A helical minibinder against the FAD assembly factor SdhE

The binder covered a patch of SdhE from Spongiibacteraceae made up of a helix near the N-terminus, the loop after it and the edge of a later helical stretch. This surface was rich in arginine, with an exposed tryptophan among the charges and acidic residues to one side. The binder, 86 residues long, met it mainly with its first two helices.

Target sequence: MYTENEIKRIYWGCRRGMLELDLVMVPFFEQRFRQLAERDQQRFVRLLECEDTQLFQWFLGKEQPEDADLAAIVEAINAFSKGTAP

Starting binder sequence: SSPLDRRLARQAKLYRERLIKGGVSDRQLNEWADFAEFFAQNHFPQFVDEIRKIKAVKDSKEKAKLLRDFLLKLIVAFKAREAAEQ

A model of the two together, with the target as the first chain:
Amino acid sequence: MYTENEIKRIYWGCRRGMLELDLVMVPFFEQRFRQLAERDQQRFVRLLECEDTQLFQWFLGKEQPEDADLAAIVEAINAFSKGTAP
Amino acid sequence: SSPLDRRLARQAKLYRERLIKGGVSDRQLNEWADFAEFFAQNHFPQFVDEIRKIKAVKDSKEKAKLLRDFLLKLIVAFKAREAAEQ
């Protein structure tokens, strides 16, 4: 269970300052993160450690993560984005 | 420091690099000032009054310059603390 301070730290980890990433990561965090199983929450927090250029390629679908845990959470994020995209 | 704390310190570096380059919108500037305040509150409370004064600056160019310099102070302080923890 994450404290309020830890939640804020994760939120700021989502705010990359690149609009393309913020539009993907922030809505997912706000609407889905707290409902994820603990394993998927840990995968999301680990995803935040990755570089912006790598994240961008994964969210565009131009590349896929080699790491299975990162691949799982990227897939969940992309599925969420498809479900909420106009 | 935790992996997430180190990620946030790297984000401070990215925001500073963006401020040096220029072209940052007022919305981004205010978001990044909020980030800097949160980071200071968590890690360097002695700097919180300084960032709050920076956030009160009305001129965007002056605020950006002050925020750029403040982020460097946070980055240097964070690296010094990490070195002491080794």

All structures were computed, and whether a change helped or hurt binding was a prediction that no experiment checked. Each mutant was compared with the baseline, the best design up to that point.

Tyr15Gln with Trp32Met was predicted to leave the stability of the complex about the same. Tyr15, on the binder's first helix, had only grazed target Arg15, and glutamine made no lasting contact. Position 32, on the second helix, had no steady partner with either side chain, so little was given up. The starting design remained the baseline.

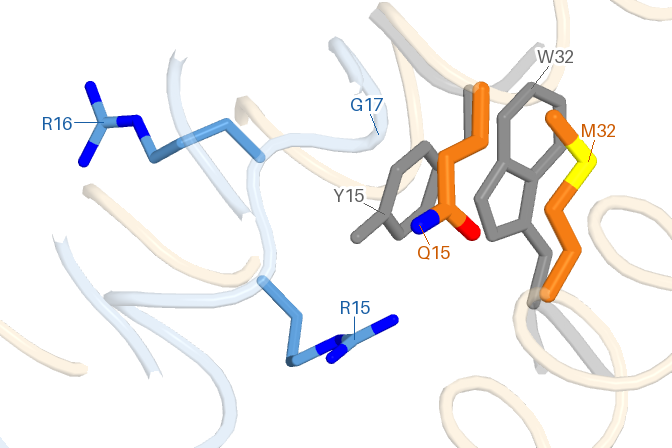
Tyr15Gln and Trp32Met near target Arg15, Arg16 and Gly17, with old side chains gray, new ones orange and target residues blue. Dashes in these pictures mark polar contacts in a single prediction; the description keeps to bonds found in a majority of the models.

Leu4Lys with Asp5Pro was predicted to destabilize the complex. Early in the first helix, Leu4 had rested against target Arg9 and Ile10, while Asp5 formed a salt bridge with that arginine. The mutant could not be placed reliably on the target. Lysine brought positive charge to a basic patch, and proline removed the acid and could have strained the helix; either might have been responsible.

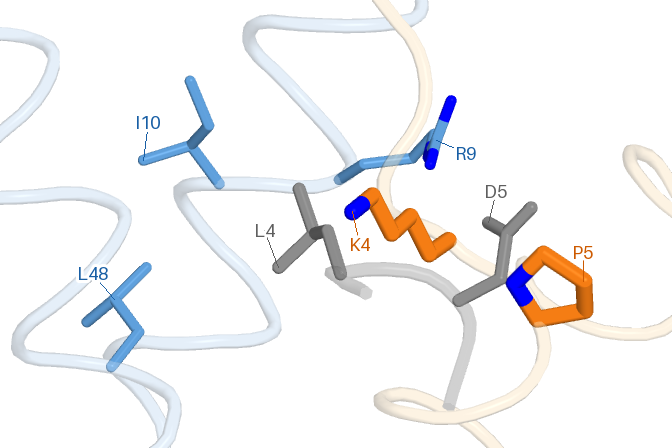
Leu4Lys and Asp5Pro, overlaid on the baseline pose, beside target Arg9, Ile10 and Leu48.

Destabilization was also predicted for Pro3Asp with Glu31Gln. Pro3 had lain against target Glu49, and Glu31, on the second helix, had paired with target Arg15. No dependable binding mode emerged, perhaps because one change put an acid beside an acid while the other neutralized a salt bridge.

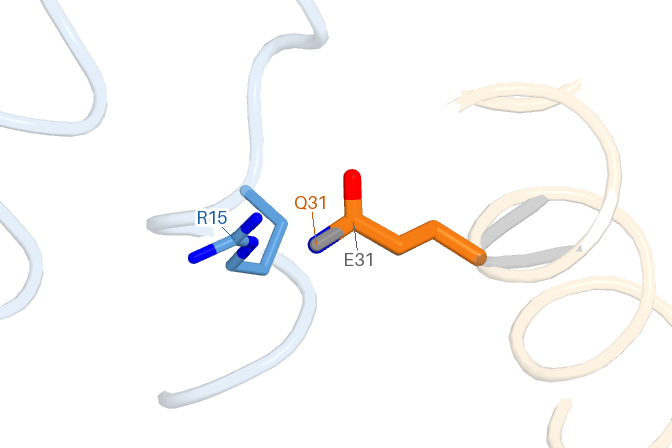
Glu31Gln, overlaid on the baseline pose, beside target Arg15.

Arg7Gln with Tyr15Trp made no appreciable difference to predicted stability. Arg7, on the first helix, had leaned on target Arg16 despite their like charges, whereas glutamine only brushed target Arg16, Leu48 and Glu49. Trp15 settled against target Trp12 and Arg15, but binder Ser2 lost its hydrogen bond to target Arg9. Gains and losses may have cancelled, and the baseline stayed.

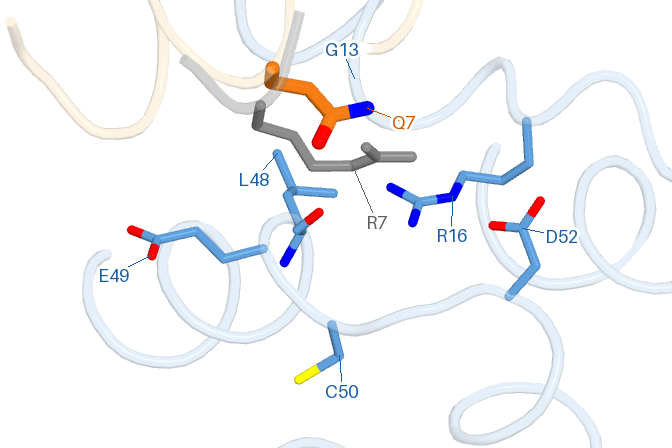
Arg7Gln among target Arg16, Leu48, Glu49 and Asp52.

Trp32Gln with Phe35Lys was predicted to make the complex less stable, and its placement was uncertain. Trp32 had no regular target contact, but Phe35, a turn along the second helix, had packed against target Trp12. Trading that aromatic contact for a positive charge was a plausible cause, although losing Trp32 could have affected the binder's own fold.

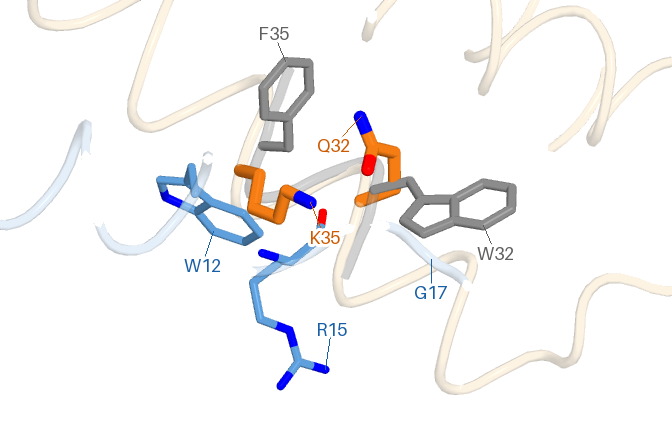
Phe35Lys and Trp32Gln, overlaid on the baseline pose, near target Trp12, Arg15 and Gly17.

For Leu4Tyr with Phe35Leu, the prediction was a destabilized complex with no clear pose. Tyrosine may have been too bulky for the place of Leu4 against target Arg9 and Ile10, and leucine lacked the flat ring that Phe35 had offered target Trp12. The two effects could not be separated.

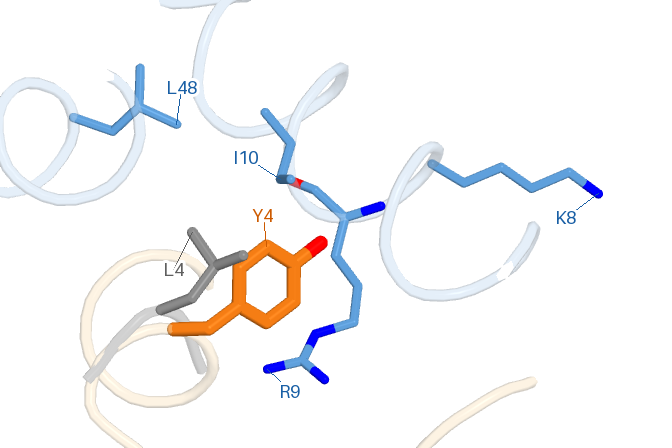
Leu4Tyr, overlaid on the baseline pose, beside target Lys8, Arg9, Ile10 and Leu48.

Ser2Thr with Asp5Ala was predicted to destabilize the complex. Both original residues had held target Arg9, Ser2 by a hydrogen bond from the N-terminal loop and Asp5 by a salt bridge. The mutant had no trustworthy pose. Threonine kept a hydroxyl, so the missing acid seemed the likelier cause.

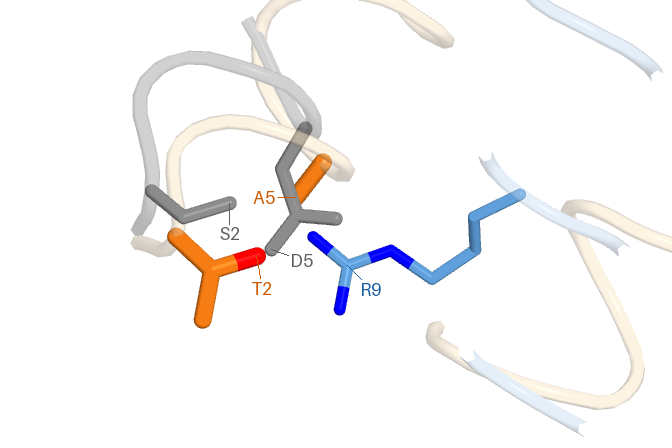
Ser2Thr and Asp5Ala, overlaid on the baseline pose, beside target Arg9.

Glu31Tyr alone was predicted to destabilize the complex. It replaced the salt-bridge partner of target Arg15 with a large neutral ring, and the binder no longer docked convincingly. This suggested that the site favored a negative charge over aromatic bulk.

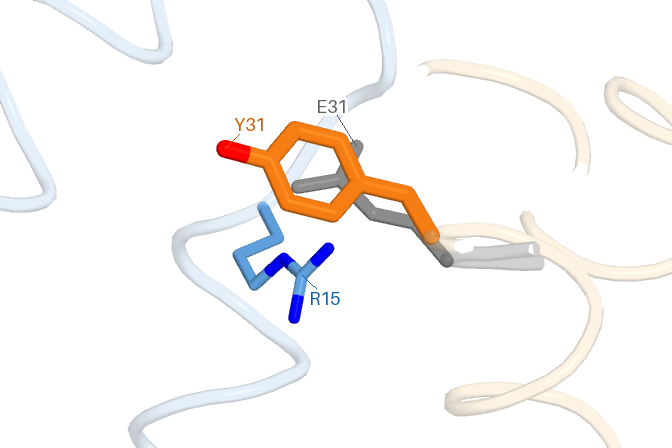
Glu31Tyr beside target Arg15.

Leu8Ala likewise lowered the predicted stability. Leu8, on the first helix, had packed against target Arg9 and Trp12, and without it the pose became unreliable. A methyl group was probably too small to fill the space between the arginine's hydrocarbon stem and the indole ring.

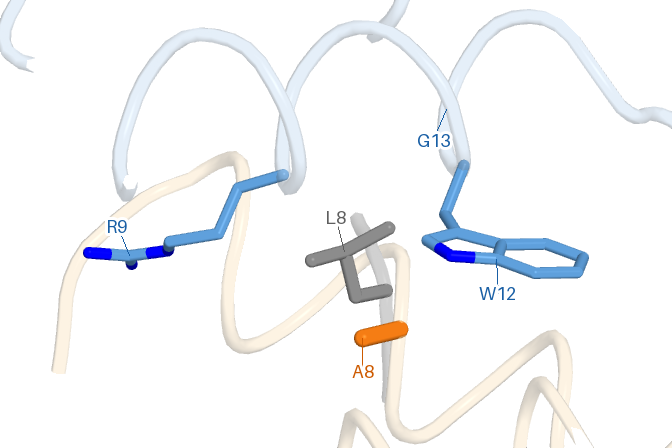
Leu8Ala beside target Arg9, Trp12 and Gly13.

Tyr15Trp alone was predicted to stabilize the complex greatly. Where tyrosine had scarcely reached target Arg15, tryptophan packed against both that arginine and target Trp12. Its broader ring presumably buried more surface, and indoles generally suit aromatic and guanidinium neighbors. The earlier neutral result with Arg7Gln implied that glutamine had offset this gain in that setting. This mutant became the baseline.

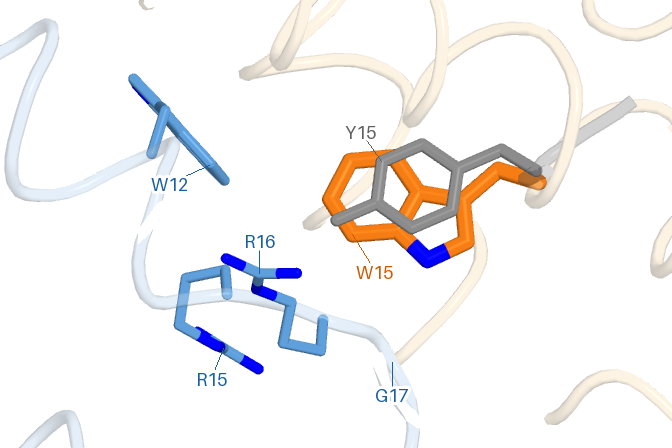
Tyr15Trp beside target Trp12, Arg15, Arg16 and Gly17.

Phe35Glu with Phe38Leu was predicted to destabilize the complex severely. Both phenylalanines of the second helix had contacted target Trp12, and Phe38 had also lain along target Lys8 and Arg9. No credible pose remained. Even on this basic surface, an acid and a smaller hydrophobic residue apparently could not replace the rings.

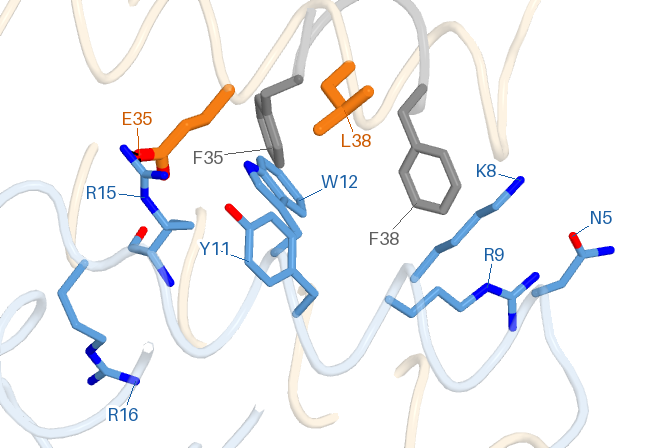
Phe38Leu and Phe35Glu near target Asn5, Lys8, Arg9, Trp12 and Arg15.

A large destabilization was predicted for Asp5Gly with Arg7Gln, which also lacked a settled pose. Asp5 had paired with target Arg9. In this baseline, Arg7 had packed against target Arg16 and Leu48 and formed a salt bridge with target Asp52. The mutant removed both charged partners, and glycine may also have loosened the helix.

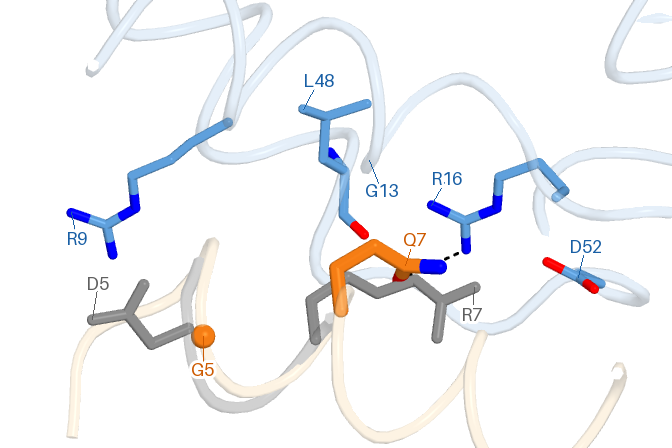
Arg7Gln and Asp5Gly near target Arg9, Arg16, Leu48 and Asp52.

Glu31Asp was predicted to destabilize the complex. The shorter acid still formed the salt bridge with target Arg15, so the contacts did not explain the result.

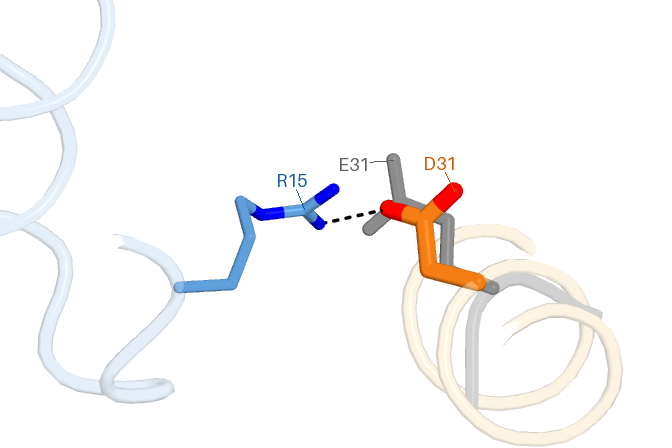
Glu31Asp beside target Arg15.

Gln11Asn with Glu31Asp was predicted to stabilize the complex. Gln11, on the first helix, had touched target Arg16 and hydrogen-bonded to its backbone; asparagine instead bonded to the backbone of target Trp12 and Arg15. Asp31 kept its salt bridge and now also touched target Trp12. Since Glu31Asp alone had been unfavorable, the gain likely came from Asn11 or from the two shorter side chains fitting together. Both changes entered the baseline.

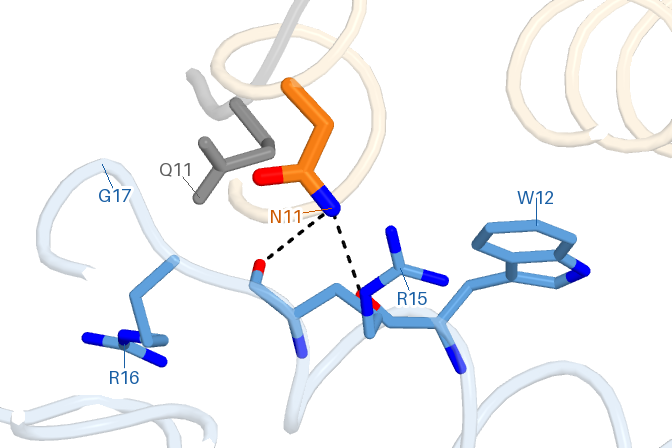
Gln11Asn beside target Trp12, Arg15, Arg16 and Gly17.

Leu8Ala with Phe35Leu was predicted to destabilize the complex sharply, leaving its arrangement in doubt. Leu8 and Phe35 had met target Trp12 from different helices, with Leu8 also covering target Arg9. Leu8Ala had already been unfavorable alone, so the contribution of Phe35Leu remained unknown.

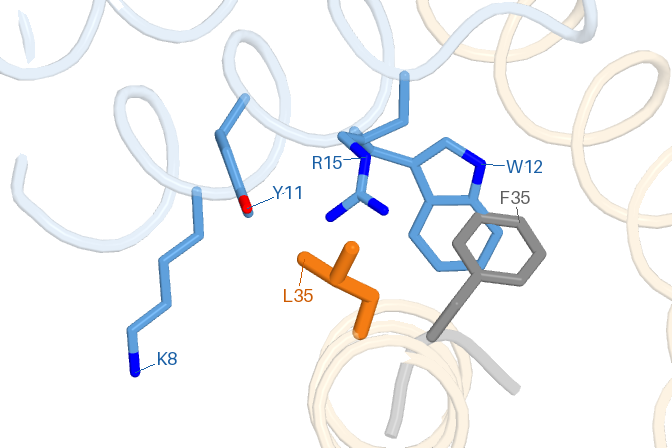
Phe35Leu near target Lys8, Tyr11, Trp12 and Arg15.

Arg7Gln with Arg68Ala was predicted to make the complex more stable. Arg7 had now been hydrogen-bonded to the backbone of target Cys50, still close to the like charge of target Arg16. Glutamine gave up that bond but kept the packing on Arg16, and binder Leu4 gained a contact with target Leu48. Position 68, on the fourth helix, had no steady target contact before or after. Removing positive charge may have eased repulsion, but neither change was tried alone, and earlier mutants containing Arg7Gln had brought no gain. Both changes were kept.

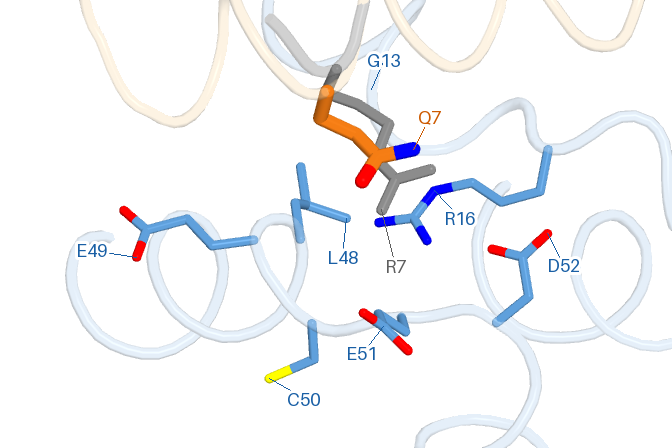
Arg7Gln among target Arg16, Leu48, Glu49, Cys50 and Asp52.

That mutant was the best overall. It carried Arg7Gln, Gln11Asn, Tyr15Trp, Glu31Asp and Arg68Ala, and was predicted to form a much more stable complex than the starting design, with a confidently modelled interface.

Final binder sequence: SSPLDRQLARNAKLWRERLIKGGVSDRQLNDWADFAEFFAQNHFPQFVDEIRKIKAVKDSKEKAKLLADFLLKLIVAFKAREAAEQ

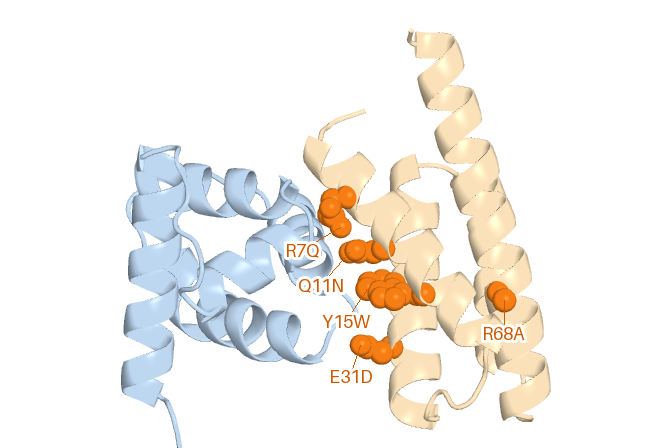
The final complex, with the target pale blue, the binder pale orange and side chains that differ from the start as orange spheres.

Overall, the predictions favored a binder that surrounded target Trp12 with large hydrophobic side chains and met the nearby arginines with acids. The clearest single-change evidence supported tryptophan at binder position 15 and leucine at 8. Phenylalanines at 35 and 38 and leucine at 4 completed the packing, though they were only changed alongside other residues. The favored polar contacts were Asp5 and Ser2 against target Arg9, an acid at 31 against target Arg15, and Asn11 against the target backbone, with aspartate at 31 favored only in company with Asn11. Neutral glutamine suited position 7 in the final context, together with Ala68. The predictions argued against shrinking the hydrophobic residues around target Trp12, putting charges in their place, or removing the acids at 5 and 31.